# Reading a minibinder's interface with an ArsR-type protein

A lone tryptophan sits among the largely helical surfaces that make up the binding site of the target, an HTH arsR-type domain-containing protein. Its partner here is a 75-residue minibinder. None of these designs has been made or assayed, so structures and outcomes alike are computed.

Target sequence: MDKECQKRIAHITSGFHTCKTAFTAIGDETRQVILLILIQSERSGIRVNEIAERAHLTRPSVSHHLQILKVAGIVDMRKEGTKNYYYISADNTQWKQVKQLIDLIYDSVIHLQKEEEERHL

Starting binder: DAEREGERELRRVRRKELKAILEDYFPPLLKYLDDDSDASLLRGAERLKMVIDAFANGPDAAPENFQFFDDYVAQ

In silico complex, binder last:
Amino acid sequence: MDKECQKRIAHITSGFHTCKTAFTAIGDETRQVILLILIQSERSGIRVNEIAERAHLTRPSVSHHLQILKVAGIVDMRKEGTKNYYYISADNTQWKQVKQLIDLIYDSVIHLQKEEEERHL
Amino acid sequence: DAEREGERELRRVRRKELKAILEDYFPPLLKYLDDDSDASLLRGAERLKMVIDAFANGPDAAPENFQFFDDYVAQ
């Protein structure tokens, strides 16, 4: 296996490693439901009690999962008086890294598919 | 030749890593990685990309990515 191939393999493997924090945070069924609700809500945010109603979860469970997502940098929180609003982080480096990794995999597969089709023509 | 062997190894690594992610974090997407073909690898990568684009772009995501993600969560 040549050095160029070894570098490409290392790049892909390192990319998955870098993204593991995000995958761990979002790889839970309950957190995925909460994330969908946040994605569908206003950019200014949504309160825990509304998330709990829409997800059919208790408020303590929602707060627990939101804290996990917040520590991971996936969501953020702002205060308006005594009210706390949660939203998807606008400057989310974790999502950008994951998107770059998936785009890399996707583009590599597309390239292989085009080469296979050309051989059959 | 050495170039063809390198490309086969890269395909193997990509499939292994994608499968591990789907098994650990996105199990409902494993159905798109349903055989050893390059076509299934493309399907799996495409579906994961749709989910990630919905998360990354939020309200700005393409409507089909929202619909796919909504269906995915319902599973």

Each step mutates the working design, meaning the best binder so far, and is compared with it. Residues belong to the binder unless marked as the target's.

## Helix 1 and the two ends of the target chain

Q: R4 lies near the like-charged target R119. What's the predicted binding outcome of R4D?

A: No meaningful shift. D4 finds no lasting partner, and the repulsion it removes probably costs little. R4 stays.

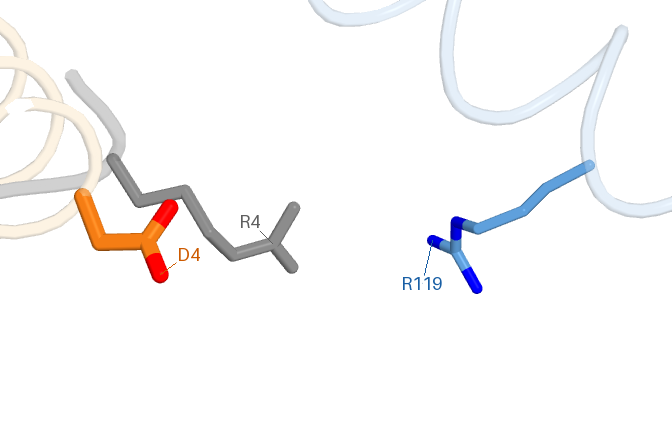
R4D beside target R119, with the old side chain gray, the new one orange and the target blue. Throughout, dashed lines are the polar contacts of just the one model drawn; only those that persist from model to model count as bonds in the text.

Q: R14 rests against target I12 and S108, close to the positive target R8. Will R14L let the binder engage the target more strongly?

A: Yes, far more strongly in the prediction. L14 keeps I12 and S108 and adds target I105 and V109. Leucine likely suits this mostly nonpolar patch because it fills the space without burying a charge near another of the same sign. Although E7 loses its salt bridge to target R8, R14L enters the working design.

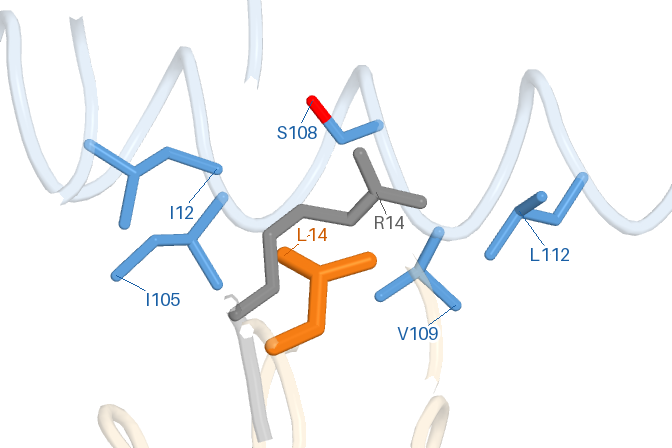
R14L among target I12, I105, S108, V109 and L112.

Q: E9 touches target M1 and I9, while L10 touches target C5, R8, I9 and L112. Is E9F+L10Y bad news for binding?

A: Yes, predicted binding falls. F9 retains only I9, while Y10 adds target I12 and a hydrogen bond to target S108. These contacts do not readily explain the decline, and neither mutation can be blamed alone. Both are dropped.

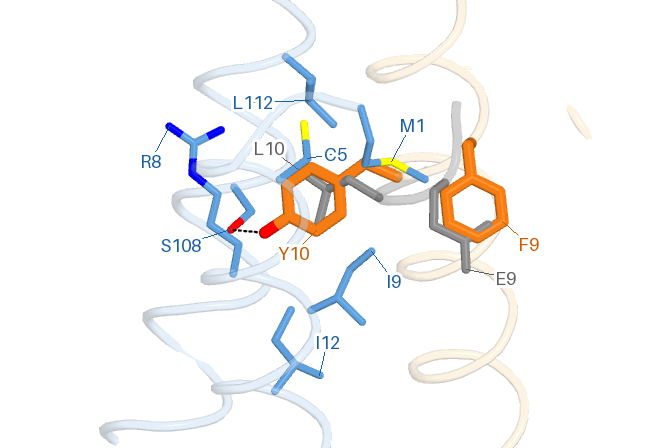
E9F+L10Y with target M1, C5, R8, I9, I12, S108 and L112.

Q: R4 now leans on target R119 despite their shared charge. Is the binder worse after R4E than the working design?

A: No, it is predicted to bind about the same. E4 forms a salt bridge with R119, but a pairing near the chain ends may be too mobile to matter much. R4 remains.

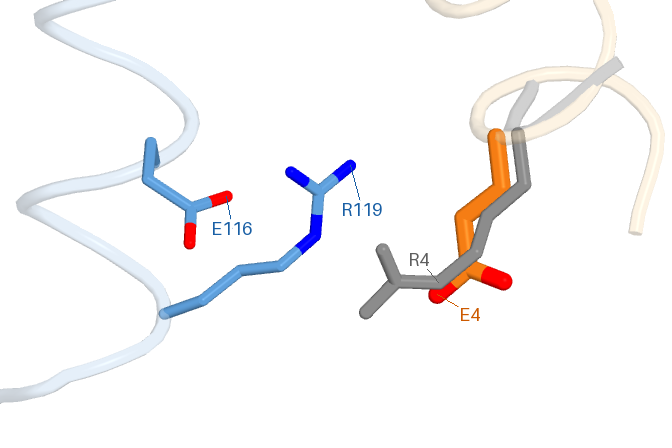
R4E near target E116 and R119.

## Helices 3 and 1 along the target's helical face

Q: E46 lies against target Y106, and L48 against target I102. What's the binding outcome of E46P+L48E?

A: A large predicted reduction. The variant cannot be placed reliably on the target, so its contacts are unknown. Proline may disrupt helix 3, and glutamate puts a charge where leucine meets a nonpolar partner. Either could be responsible, and neither is kept.

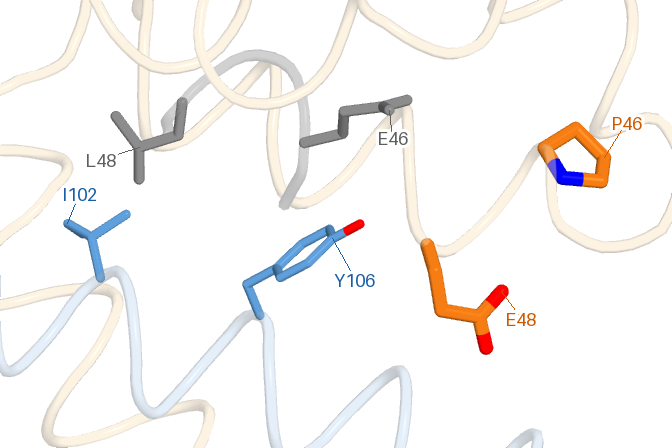
E46P+L48E overlaid on the working design's pose, with target I102 and Y106.

Q: R4 touches target R119, and A56 only grazes target A90, W95 and K99. Will R4T+A56W let the binder engage more strongly?

A: No, about as strongly in the model. W56 lies against target W95, K96 and K99, while T4 merely brushes target M1, D2 and R119. The added bulk brings no evident benefit in this pairing, which is set aside.

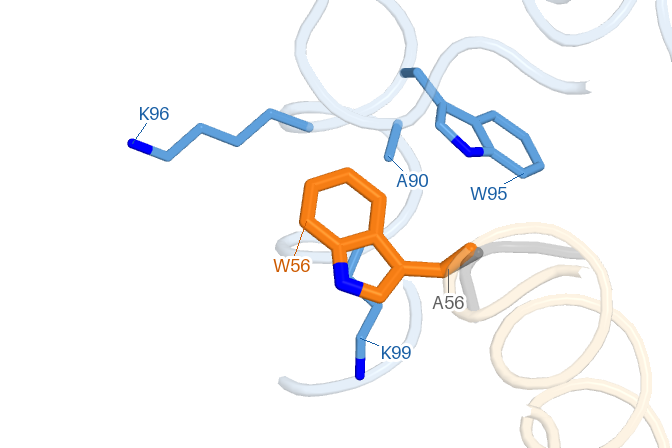
A56W with target A90, W95, K96 and K99.

Q: E17 touches target I12. Y25 sits against target F23, T24 and G27 and has a backbone hydrogen bond with target Q32. Is E17A+Y25H bad news for binding?

A: No, the prediction is neither good nor bad. A17 hardly reaches target I12 and F16. H25 loses T24 but keeps the other contacts and hydrogen-bonds to the backbone of target F23, so one ring may stand in for another. The working design is unchanged.

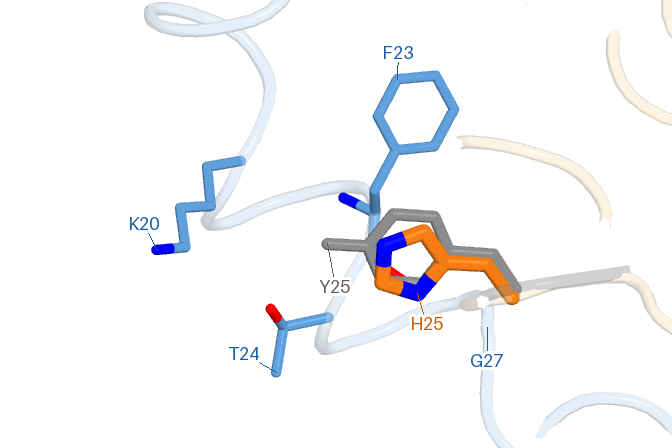
Y25H with target K20, F23, T24 and G27.

Q: E46 rests on target Y106. Is the binder worse after E46K?

A: No, modelled binding is about the same. K46 also rests on Y106, suggesting that the side chain's carbon stem matters more than its charge. E46 stays.

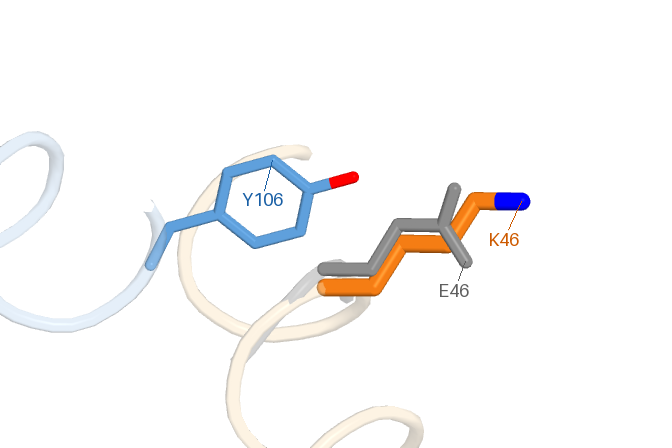
E46K beside target Y106.

Q: E17 contacts target I12, and F66, in helix 4, contacts target I39 and Q40. What's the binding outcome of E17Y+F66V?

A: A predicted improvement. Y17 spreads across target I12, T13 and F16, while V66 keeps only I39, and F69 gains target Q32. The tyrosine ring's broader coverage is a plausible cause, though the two effects are not separated. Both mutations join the working design.

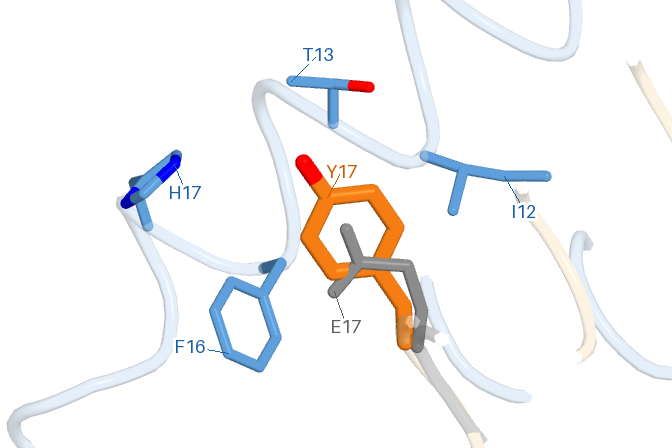
E17Y with target I12, T13, F16 and H17.

Q: R4 still lies against target R119. Will R4S let the binder engage more strongly?

A: No, it is expected to engage about as strongly. S4 just skims target D2, and relieving the charge repulsion again seems unimportant. R4 is retained.

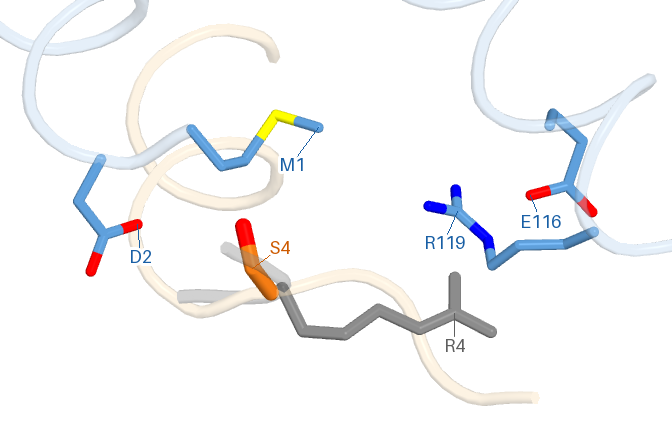
R4S with target M1, D2, E116 and R119.

## Around the target's L35, I39 and W95

Q: F55 nestles among target I26, L35, I39 and W95, while N57 has no consistent partner. Is F55M+N57D bad news for binding?

A: No, it's good news for predicted binding. M55 meets the same residues, and D57 makes a salt bridge with target K99. A56 also settles onto target W95, and K49 no longer sits close to the like-charged K99. Better charge pairing, methionine's flexible fit, or both may be responsible. The pair is carried forward.

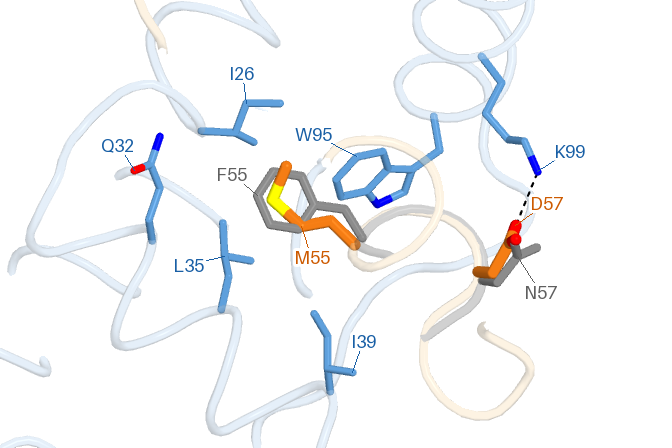
F55M+N57D with target I26, Q32, L35, I39, W95 and K99.

Q: F69 lies against target Q32, L36 and I39. Is the binder worse after F69W?

A: Yes, it is predicted to bind worse. W69 additionally reaches target L35, but M55 loses target L35 and I39, and L42 loses target Y106. The larger ring probably crowds M55 out of their shared patch. F69 stays.

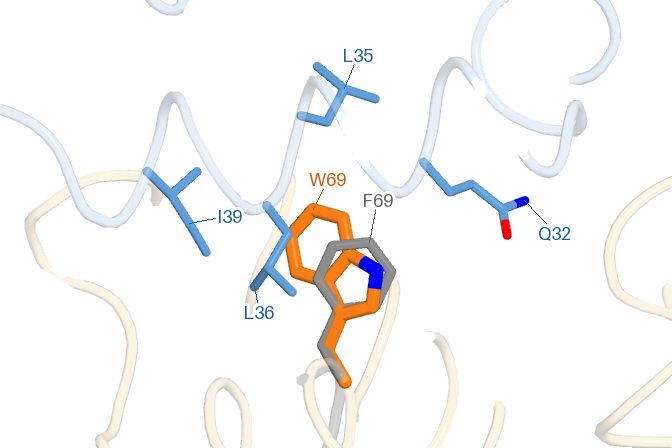
F69W with target Q32, L35, L36 and I39.

Q: Y17 covers target I12, T13 and F16, and F69 covers target Q32, L36 and I39. What's the binding outcome of Y17F+F69Y?

A: No meaningful shift is predicted. Both rings keep their partners, and Y69 adds a hydrogen bond to the backbone of target Q32, while M55 loses target I39. Unless opposing effects cancel, the hydroxyl matters little at either position. Neither mutation is adopted.

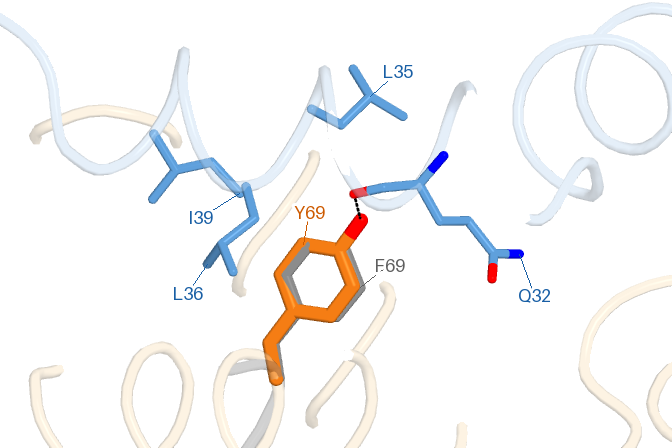
F69Y with target Q32, L35, L36 and I39.

## The target's Y106 and the front of binder helix 1

Q: R11 grazes target L112. K49 lies along target I102 and Y106 and forms a salt bridge with target D103. Will R11L+K49W let the binder engage more strongly?

A: No, less strongly by prediction. L11 sits more firmly on L112. W49 keeps I102, but loses Y106 and trades the salt bridge for a hydrogen bond. That trade is a likely cost, although R11L may contribute. Both are discarded.

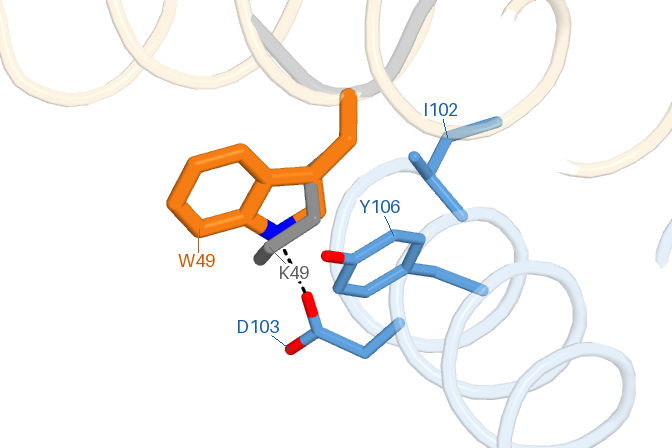
K49W with target I102, D103 and Y106.

Q: V13 touches target I9, and E46 touches target Y106. Is V13A+E46K bad news for binding?

A: No, the computed effect is neither good nor bad. Both contacts survive, so alanine seems sufficient at position 13. Elsewhere, Y17 gains a hydrogen bond to target T13, and E9 loses target M1 and I9. The working design stands.

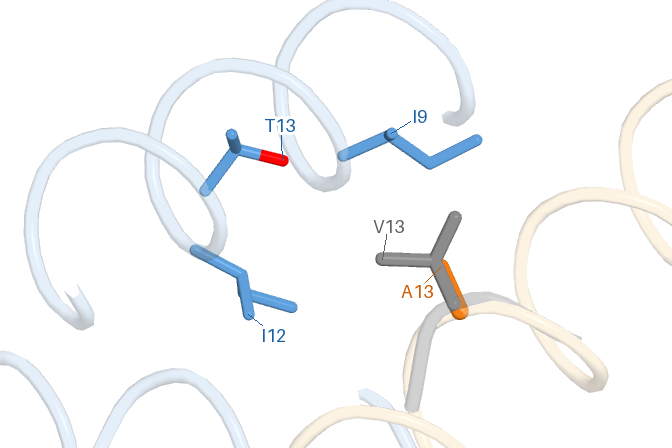
V13A with target I9, I12 and T13.

Q: A2 brushes target M1 and D2, and E46 rests on target Y106. Is the binder worse after A2E+E46K?

A: No, it is predicted to bind about the same. E2 makes fuller contact with M1 and D2, and K46 keeps Y106. Contact between the chain tips probably adds little, and the pair is not kept.

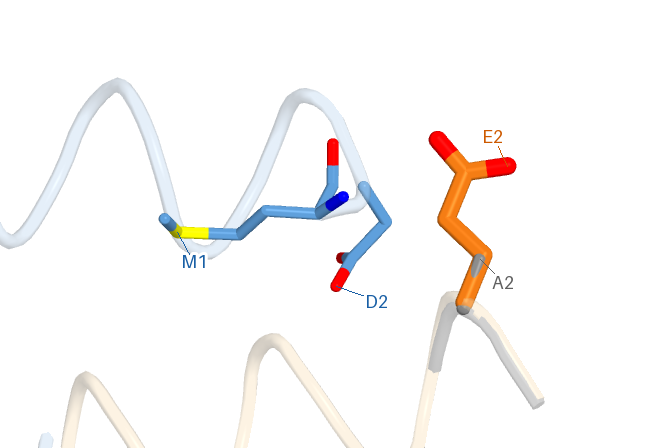
A2E beside target M1 and D2.

## The whole interface

The best design overall carries R14L+E17Y+F55M+N57D+F66V and is predicted to bind far better than the start.

Final binder: DAEREGERELRRVLRKYLKAILEDYFPPLLKYLDDDSDASLLRGAERLKMVIDAMADGPDAAPENVQFFDDYVAQ

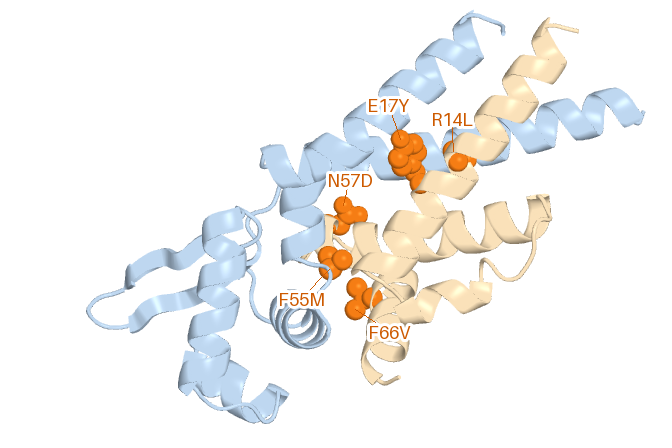
The final complex, with the target pale blue, the binder pale orange and side chains that differ from the start as orange spheres.

The predictions most clearly favor a nonpolar side chain, leucine, at position 14, facing target I12, I105 and V109. They also favor an aromatic ring at 17 together with valine at 66, and methionine at 55 together with aspartate at 57, opposite target K99. Those gains belong to the pairs. Position 69 appears to suit phenylalanine or tyrosine, which leave more room for M55 than tryptophan does.

Paired mutations also argue, less directly, for keeping E9 and L10 beside target I9, L48 against target I102, and K49 opposite target D103. Positions 2, 4, 13, 25 and 56 tolerate the substitutions tried, and position 46 accepts either charge.

The predictions disfavor arginine at 14, tryptophan at 69 and the combinations E9F+L10Y and R11L+K49W. They strongly disfavor a proline in helix 3 combined with a charge at 48. On the whole, they reward nonpolar side chains that fit without crowding their neighbors, flanked by charges that complement target K99 and D103.